# Antibody Fv variants against a DUF91 domain-containing protein

A lysine near the N terminus of the target, a DUF91 domain-containing protein, stood out at this site. In the starting Fv, three consecutive CDR-H3 residues lay against it, and a light-chain aspartate paired with its charge.

Target sequence: MSPGKFNYEERHKYPHLIGEDTAVWTRFISKFPDKFDTVDYDVKVGSGSNTESIPDQSSKNYWALLTKKRIDVIAHKNSFVTIIEVKKRASLFTLGQILGYRFLYLREHPELHMVKTLIVCESISQDDRDVLSHHGIDFLIA

Starting Fv: VH: QITLKESGPTLVKPTQTLTLTCTVSGFSLSKKGVNWIRQPPGKALEWLGVILIKGRTYYNAAFMSRLTITKDNSKNQVVLTMNNMDPVDTATYYCARSNGFSSYRTFAYWGQGTLVTVSS VL: DIQMTQSPSSLSASVGDRVTITCKASQDIDDDLAWYQQKPGKAPKLLIYDATTLETGVPDRFSGSGYGTDFTFTISSLQPEDIATYFCQQDDNHPLTFGQGTKLEIK

Predicted starting complex, target first:
Amino acid sequence: MSPGKFNYEERHKYPHLIGEDTAVWTRFISKFPDKFDTVDYDVKVGSGSNTESIPDQSSKNYWALLTKKRIDVIAHKNSFVTIIEVKKRASLFTLGQILGYRFLYLREHPELHMVKTLIVCESISQDDRDVLSHHGIDFLIA
Amino acid sequence: QITLKESGPTLVKPTQTLTLTCTVSGFSLSKKGVNWIRQPPGKALEWLGVILIKGRTYYNAAFMSRLTITKDNSKNQVVLTMNNMDPVDTATYYCARSNGFSSYRTFAYWGQGTLVTVSS
Amino acid sequence: DIQMTQSPSSLSASVGDRVTITCKASQDIDDDLAWYQQKPGKAPKLLIYDATTLETGVPDRFSGSGYGTDFTFTISSLQPEDIATYFCQQDDNHPLTFGQGTKLEIK
Repeated sequence: MSPGKFNYEERHKYPHLIGEDTAVWTRFISKFPDKFDTVDYDVKVGSGSNTESIPDQSSKNYWALLTKKRIDVIAHKNSFVTIIEVKKRASLFTLGQILGYRFLYLREHPELHMVKTLIVCESISQDDRDVLSHHGIDFLIA
Repeated sequence: QITLKESGPTLVKPTQTLTLTCTVSGFSLSKKGVNWIRQPPGKALEWLGVILIKGRTYYNAAFMSRLTITKDNSKNQVVLTMNNMDPVDTATYYCARSNGFSSYRTFAYWGQGTLVTVSS
Repeated sequence: DIQMTQSPSSLSASVGDRVTITCKASQDIDDDLAWYQQKPGKAPKLLIYDATTLETGVPDRFSGSGYGTDFTFTISSLQPEDIATYFCQQDDNHPLTFGQGTKLEIK
């Protein structure tokens, strides 16, 4: 498994992360500076939309790229890979994202036995915490 | 301004160990990793490896058994050590780093390079 | 290892011509491709990264396109100072690998 393309470090901006999510991720790195070694941002997974009706191969490739699912962060430490979603306020929508991303990521990386999941957020309701626990999804407050 | 400069011997005999030093300026080795790349005369570039900001190294498997990259952040130096040199290792050796916007794996800043000749 | 195959290996064109160089990866590398210019005796100069993004200070006559395995580098109107060898490089996986280069000459 190759390492991530970026250092695990504070930056002024991160690919794809915008607004308050950028601040949440920066605070997380500051709080847990040694948790990961390298990261990938904005990781595309899945097939994207159907391009059969698009006649031109160059246009097909571009459309597929634009319509793929996009994982906020893939983090690497030793042999472990962690799928991370970053939100100011985590919700059941965030749960849906991370479950879907885990499925698609593992399907595209058959060499991996497992992948960890983590929601990094500023806040999350108690009911949503209970639902995450039921599905075995961890979260950390930043 | 960001600079990198390679220094070390230009002539090495077969079986000897090559040691090259990359001296950096205009940035901190605690903030950016440094890659080593070589180019045999008239041939494609070959990536040798990288040392990242926390000292983690990754090497091209083709060279891994005889290659070591180390650094000293306080001296602004990254050191390449390559054992058991052979005439096929004759090349221009570069150190390089990324810009601040892409991954560490594209090279916006390069040293001038140093030609290392391996011959008896 | 991911092999990068460039085409053509050399080409000759006139000032003002549109020049196209292709690069094919042996496996899907998404948009993880860079283009470099190298003049004799000099280090490579980064022109394009992430397949399509111009490096700061690079003239807009240079462009890149592609995704997956097939990539194209274009000079829209060739200038005399563009005489050089051009390389692609994938940055998707270790080891990072480079194309063999395309030598561009002016007629």

All structures and effects on binding described here were computed rather than measured. Binder residues are marked HC (heavy chain) or LC (light chain), and unmarked residues belong to the target. Numbering runs sequentially along each chain and follows no antibody scheme.

## Design 1: LC p.Asp91Gly

LC Asp91, in CDR-L3, only grazed target Lys5. Its replacement with glycine strengthened predicted binding over the start and was carried forward.

The glycine was just as marginal to Lys5, and the contacts changed elsewhere. HC Lys32 formed a salt bridge with Glu9 while nearing the like-charged Arg11, and HC Lys54 hydrogen-bonded to the Phe36 backbone. Removing the side chain may have let the Fv settle differently.

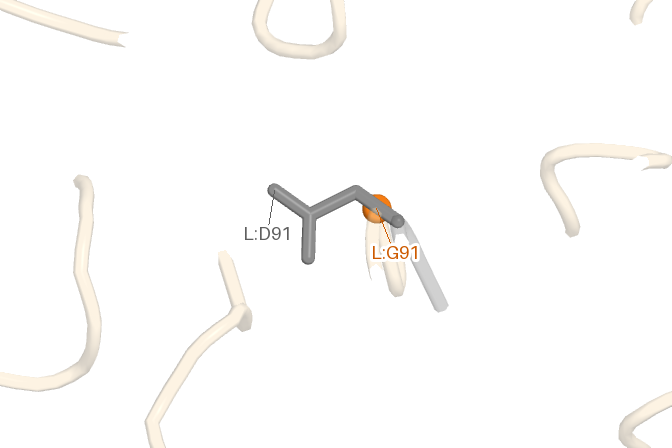
Close-up of LC p.Asp91Gly, with the old side chain gray and the new residue orange; target residues, blue in other close-ups, were too distant to draw. The close-ups each come from a single predicted structure, whose polar contacts are dashed; the text goes by what most predictions agree on, which may be fewer bonds.

## Design 2: HC p.Gly33Ser and LC p.Asp92Tyr

Serine replaced HC Gly33 in CDR-H1, which had no lasting target contact, and tyrosine replaced LC Asp92 in CDR-L3, which formed a salt bridge with Lys5. In silico, affinity improved over the best design so far, and both replacements were kept.

HC Ser33 hydrogen-bonded to Asn7, while LC Tyr92 hardly reached Lys5. HC Tyr104 engaged Phe6 and the Gly4 backbone, LC His94 gained a backbone hydrogen bond with Ser2, and the contacts acquired in design 1 disappeared. The new bonds may have outweighed the lost salt bridges, but neither replacement was tested alone.

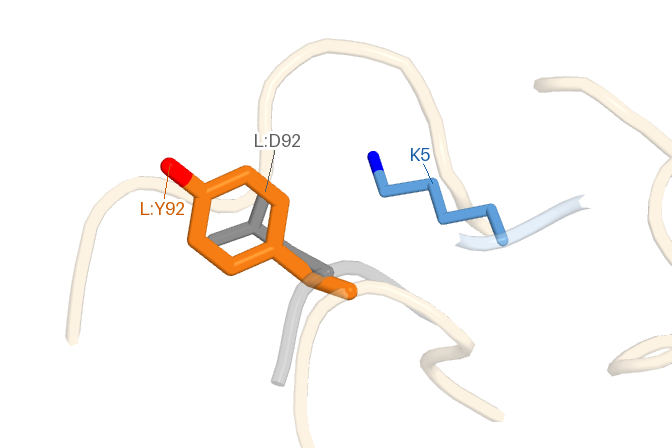
LC p.Asp92Tyr with target Lys5.

## Design 3: LC p.Asn93Asp

LC Asn93, in CDR-L3, brushed Ser2. With aspartate there, the binder was predicted to perform about like the best design so far, so asparagine stayed.

The aspartate hydrogen-bonded to Ser2, but LC His94 lost its backbone bond to the same residue, plausibly an even trade.

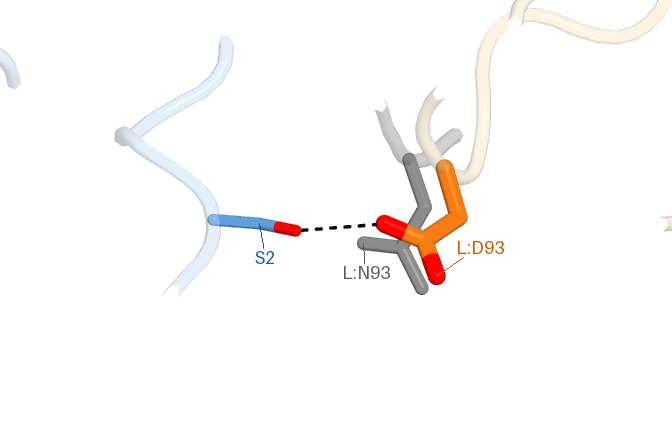
LC p.Asn93Asp with target Ser2.

## Design 4: HC p.Tyr104Trp

HC Tyr104, in CDR-H3, hydrogen-bonded to the backbones of Gly4 and Lys5 and rested against Lys5 and Phe6. Tryptophan in its place greatly weakened predicted binding and was dropped.

It kept those contacts, reached Pro3 and added another bond to the Lys5 backbone, so the contacts did not explain the decline. The larger ring may have fitted only with strain.

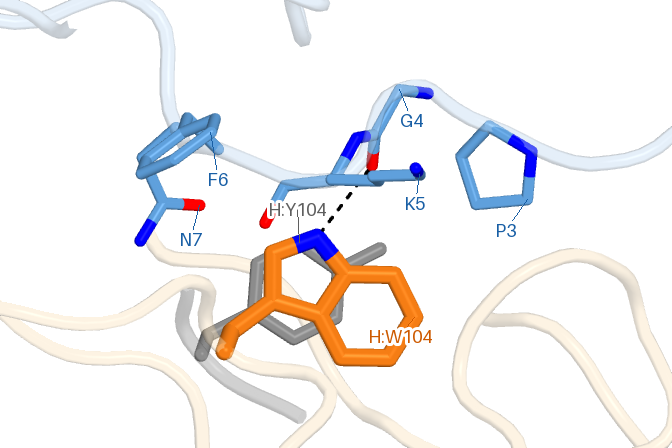
HC p.Tyr104Trp with target Pro3 through Asn7.

## Design 5: HC p.Leu52Phe

HC Leu52, in CDR-H2, made light contact with Asn7 and Thr38. The phenylalanine variant's computed affinity declined relative to the best design so far, and leucine was retained.

The ring lay against Pro3 and Thr38, while HC Arg56 and HC Tyr58 picked up contacts with Met1 and Ser2, respectively. LC His94 exchanged its backbone bond with Ser2 for another hydrogen bond to that residue. The added bulk perhaps nudged the target's N terminus into a less favorable position.

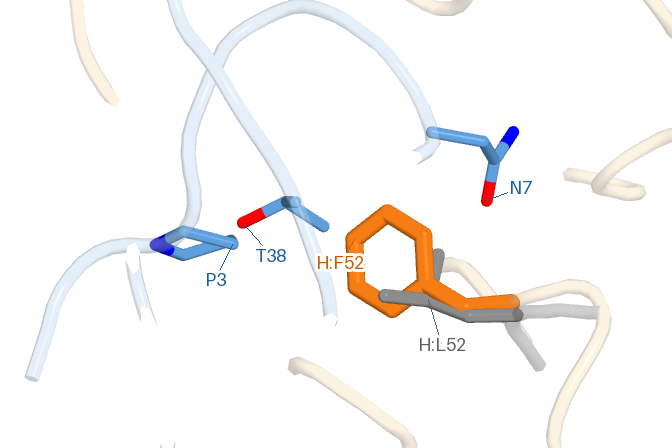
HC p.Leu52Phe with target Pro3, Asn7 and Thr38.

## Design 6: HC p.Arg56Leu

HC Arg56, in CDR-H2, scarcely met Asp37 and Asn78. With leucine there, the binder was predicted to outperform the best design so far, and the replacement was carried forward.

Leucine settled against Asp37, HC Ile53 gained a backbone hydrogen bond with Asn7, and LC Asp32 pressed against Lys5. Despite the nearby acid, the arginine had formed no steady salt bridge. A shorter, less flexible side chain probably let the loop seat more closely.

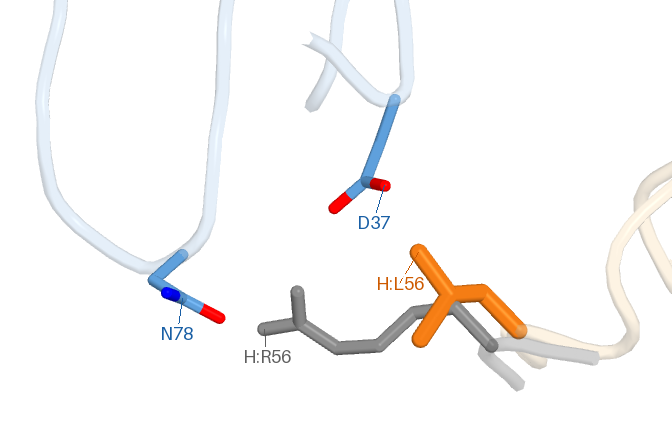
HC p.Arg56Leu with target Asp37 and Asn78.

## Design 7: HC p.Ser103Tyr

HC Ser103, in CDR-H3, sat against Lys5 and Phe6. Replacing it with tyrosine sharply weakened modelled binding, and serine stayed.

Tyrosine touched the same two residues, and HC Arg105 gained a bond to the Gly4 backbone, but HC Gly100 lost its backbone hydrogen bond with Arg11. A ring in this spot may have displaced another part of the loop.

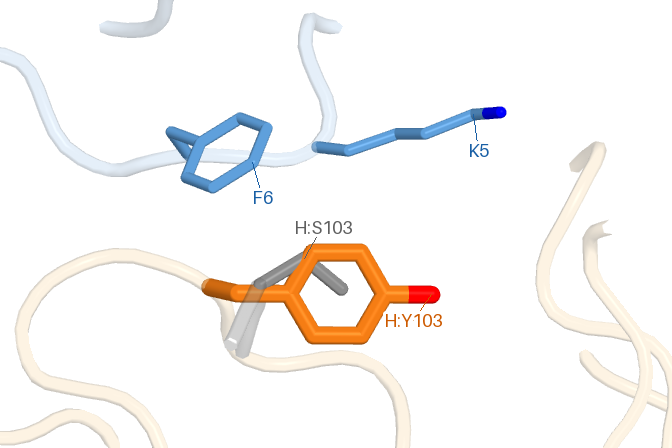
HC p.Ser103Tyr with target Lys5 and Phe6.

## Design 8: HC p.Ser33Asn and HC p.Tyr104Lys

Asparagine replaced HC Ser33, the hydrogen-bond partner of Asn7, and lysine replaced HC Tyr104, which engaged Gly4, Lys5 and Phe6. In silico, affinity fell below that of the best design so far, and neither was kept.

The asparagine still bonded to Asn7. The lysine held on to Lys5 but gave up Gly4 and Phe6. HC Ile53 lost its Asn7 backbone bond and Glu9 contact, and HC Ser103 lost Phe6. Losing the aromatic ring was a plausible cause, although the two replacements' effects could not be separated.

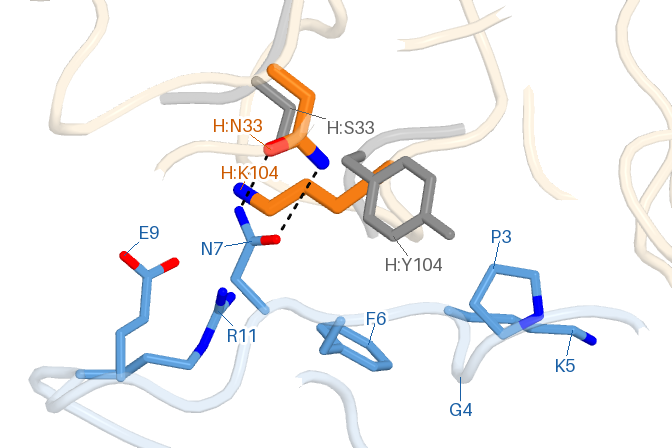
HC p.Ser33Asn and HC p.Tyr104Lys with target Pro3 through Asn7, Glu9 and Arg11.

## Design 9: HC p.Ser103Phe and HC p.Arg105Lys

Phenylalanine replaced HC Ser103 beside Lys5 and Phe6, and lysine replaced HC Arg105, which bonded to the Pro3 backbone and lay along Lys5. The binder was predicted to underperform the best design so far by a wide margin, and both were discarded.

The phenylalanine spread across Gly4 through Asn7 and Thr38, whereas HC Lys105 made no stable contact. HC Phe101 and HC Ser102 found new contacts, but HC Ser33 and HC Ile53 lost their bonds to Asn7. This rearrangement fitted the idea of crowding at HC position 103, though the missing arginine may also have mattered.

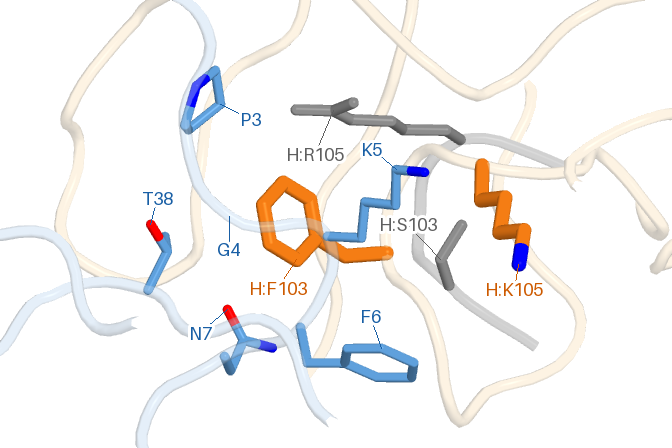
HC p.Ser103Phe and HC p.Arg105Lys, with the old binder laid onto the new pose, beside target Pro3 through Asn7 and Thr38.

## Design 10: HC p.Lys54Leu and LC p.Asp32Ala

HC Lys54, in CDR-H2, paired with Asp34 and bonded to the Pro33 backbone, while LC Asp32, in CDR-L1, paired with Lys5. Their replacement with leucine and alanine, respectively, greatly weakened predicted binding and was not adopted.

Both salt bridges vanished. The leucine only skimmed Phe36 and Asp37, the alanine hardly met Lys5, and HC Ile53 and HC Tyr104 each lost a hydrogen bond. At least one charge pair was probably important, but their shares remained unknown.

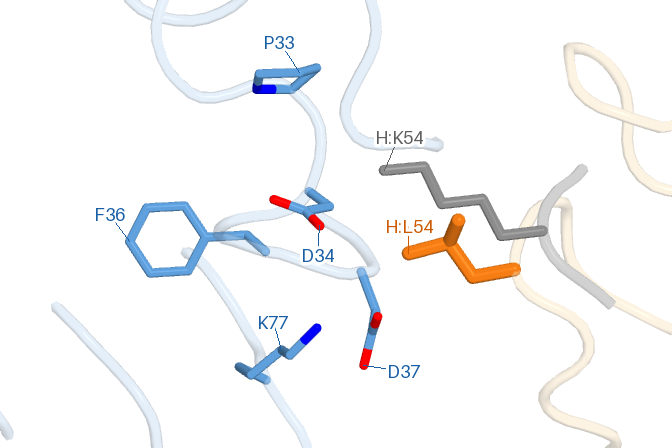
HC p.Lys54Leu with target Pro33, Asp34, Phe36, Asp37 and Lys77.

## Design 11: LC p.Asn93Leu

LC Asn93 still made only glancing contact with Ser2. The leucine variant's computed affinity was roughly on par with the best design so far, which stayed unchanged.

Leucine was equally peripheral, suggesting that the interface depended little on this side chain.

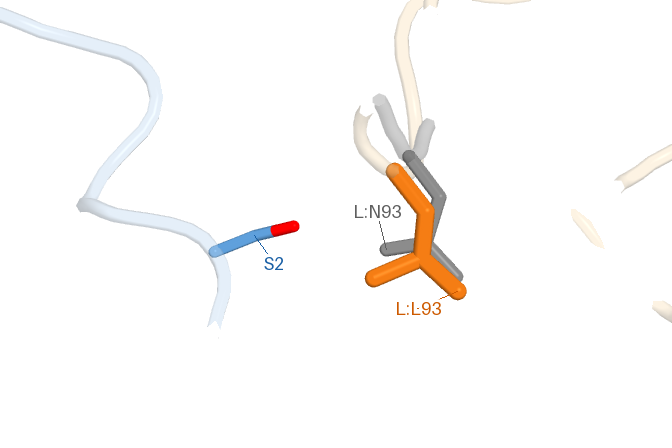
LC p.Asn93Leu with target Ser2.

## Design 12: HC p.Ser102Trp

HC Ser102, in CDR-H3, lay just within reach of Phe6 and Arg11. With tryptophan there, the binder was predicted to underperform the best design so far, and serine was retained.

The indole rested on Phe6 and Pro15, but HC Ile53 lost its backbone bond with Asn7. Accommodating the ring may have shifted the target away from CDR-H2.

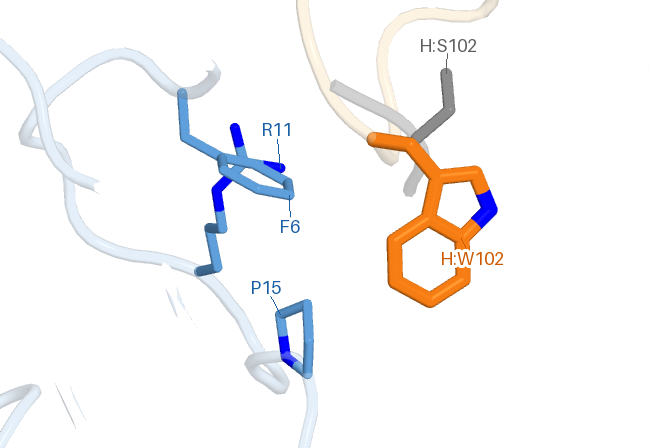
HC p.Ser102Trp with target Phe6, Arg11 and Pro15.

## Design 13: LC p.His94Tyr

LC His94, in CDR-L3, made a backbone hydrogen bond with Ser2 and leaned on Pro3. Tyrosine in its place weakened modelled binding and was set aside.

The Pro3 contact survived, but the Ser2 bond was lost, as was the bond between HC Ile53 and Asn7. The smaller histidine ring probably suited the spacing better.

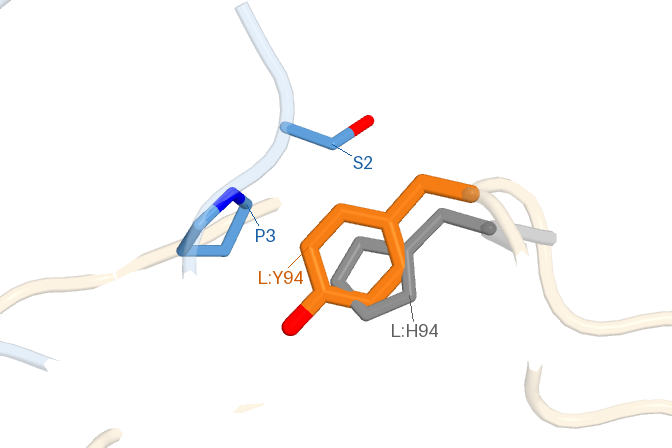
LC p.His94Tyr with target Ser2 and Pro3.

## Design 14: LC p.Asn93Asp in the HC Leu56 background

Aspartate again replaced LC Asn93 at the fringe of Ser2, now with HC Leu56 present. In silico, affinity was about level with the best design so far, and the replacement was not kept.

The aspartate bonded to Ser2, this time at no cost to LC His94. An extra hydrogen bond here seemed worth little, perhaps because water could satisfy the same groups.

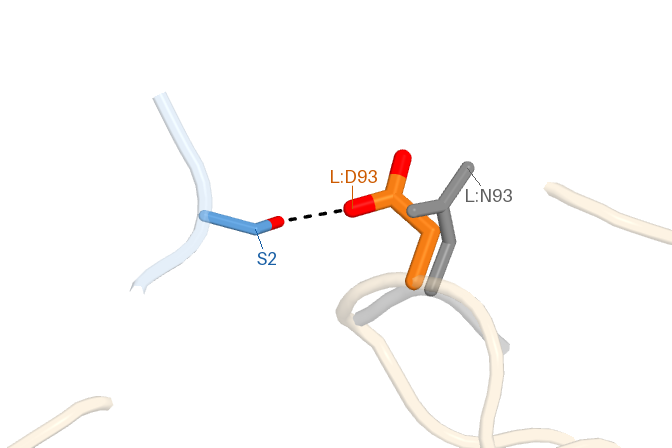
LC p.Asn93Asp beside target Ser2.

## Design 15: HC p.Ile53Val

HC Ile53, in CDR-H2, lay against Asn7 and Glu9 and made a backbone hydrogen bond with Asn7. With valine there, the binder was predicted to fall short of the best design so far, and isoleucine stayed.

Valine kept only the packing against Asn7. HC Lys54 gained a bond to the Phe36 backbone, but HC Phe101 lost its backbone bond with Arg11, and HC Tyr104 lost Gly4 and Phe6. Isoleucine's one extra carbon may have helped position both loops.

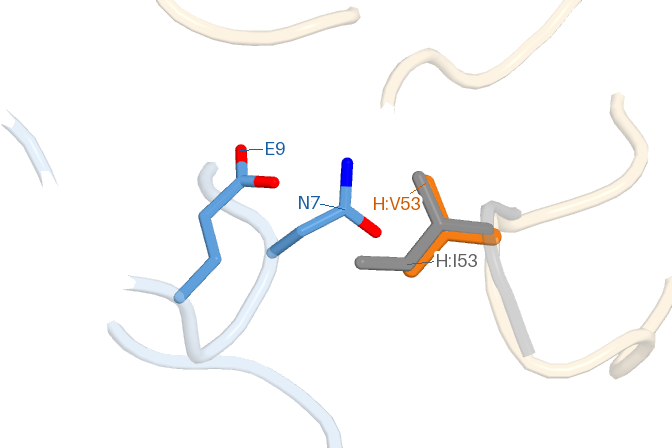
HC p.Ile53Val with target Asn7 and Glu9.

## The best design overall

Design 6 ranked highest, carrying HC p.Gly33Ser, HC p.Arg56Leu, LC p.Asp91Gly and LC p.Asp92Tyr. Its predicted binding was far better than that of the start, and its interface was modelled with confidence.

Final Fv: VH: QITLKESGPTLVKPTQTLTLTCTVSGFSLSKKSVNWIRQPPGKALEWLGVILIKGLTYYNAAFMSRLTITKDNSKNQVVLTMNNMDPVDTATYYCARSNGFSSYRTFAYWGQGTLVTVSS VL: DIQMTQSPSSLSASVGDRVTITCKASQDIDDDLAWYQQKPGKAPKLLIYDATTLETGVPDRFSGSGYGTDFTFTISSLQPEDIATYFCQQGYNHPLTFGQGTKLEIK

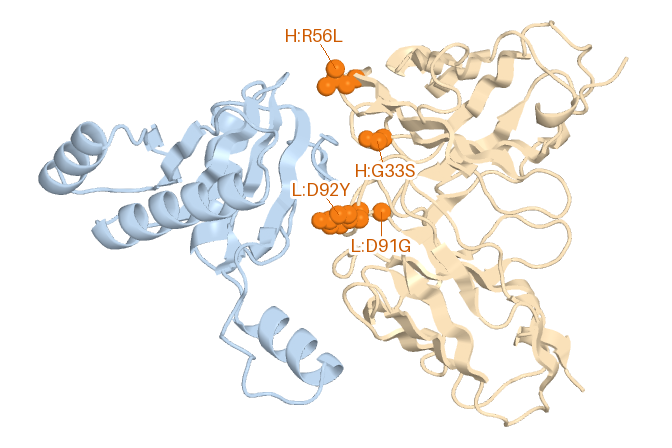
The whole final complex, with the target pale blue, the binder pale orange and the side chains that differ from the start as orange spheres.

## What this target wants from a binder

The predictions favored a close hold on target Ser2 through Asn7. At its center, HC Tyr104 paired backbone to backbone with Lys5 and lay against Phe6, flanked by a small HC Ser103 and a long HC Arg105, while acidic LC Asp32 met the lysine's charge. LC His94 and HC Tyr58 covered Pro3, and the small, polar HC Ser33 and branched HC Ile53 held Asn7.

Around that core, the favored design placed basic HC Lys54 at Asp34, aliphatic HC Leu56 at Asp37 and framework LC Tyr67 at Leu65, with backbone bonds from HC Gly100 and HC Phe101 to Arg11. Glycine was preferred to aspartate at LC position 91, while LC position 93 accepted asparagine, aspartate or leucine.

The predictions argued against larger aromatic side chains at HC positions 52, 102, 103 and 104 or LC position 94, even where these added contacts. They also disfavored shortening HC Ile53 and removing the Lys5 and Asp34 salt bridges together.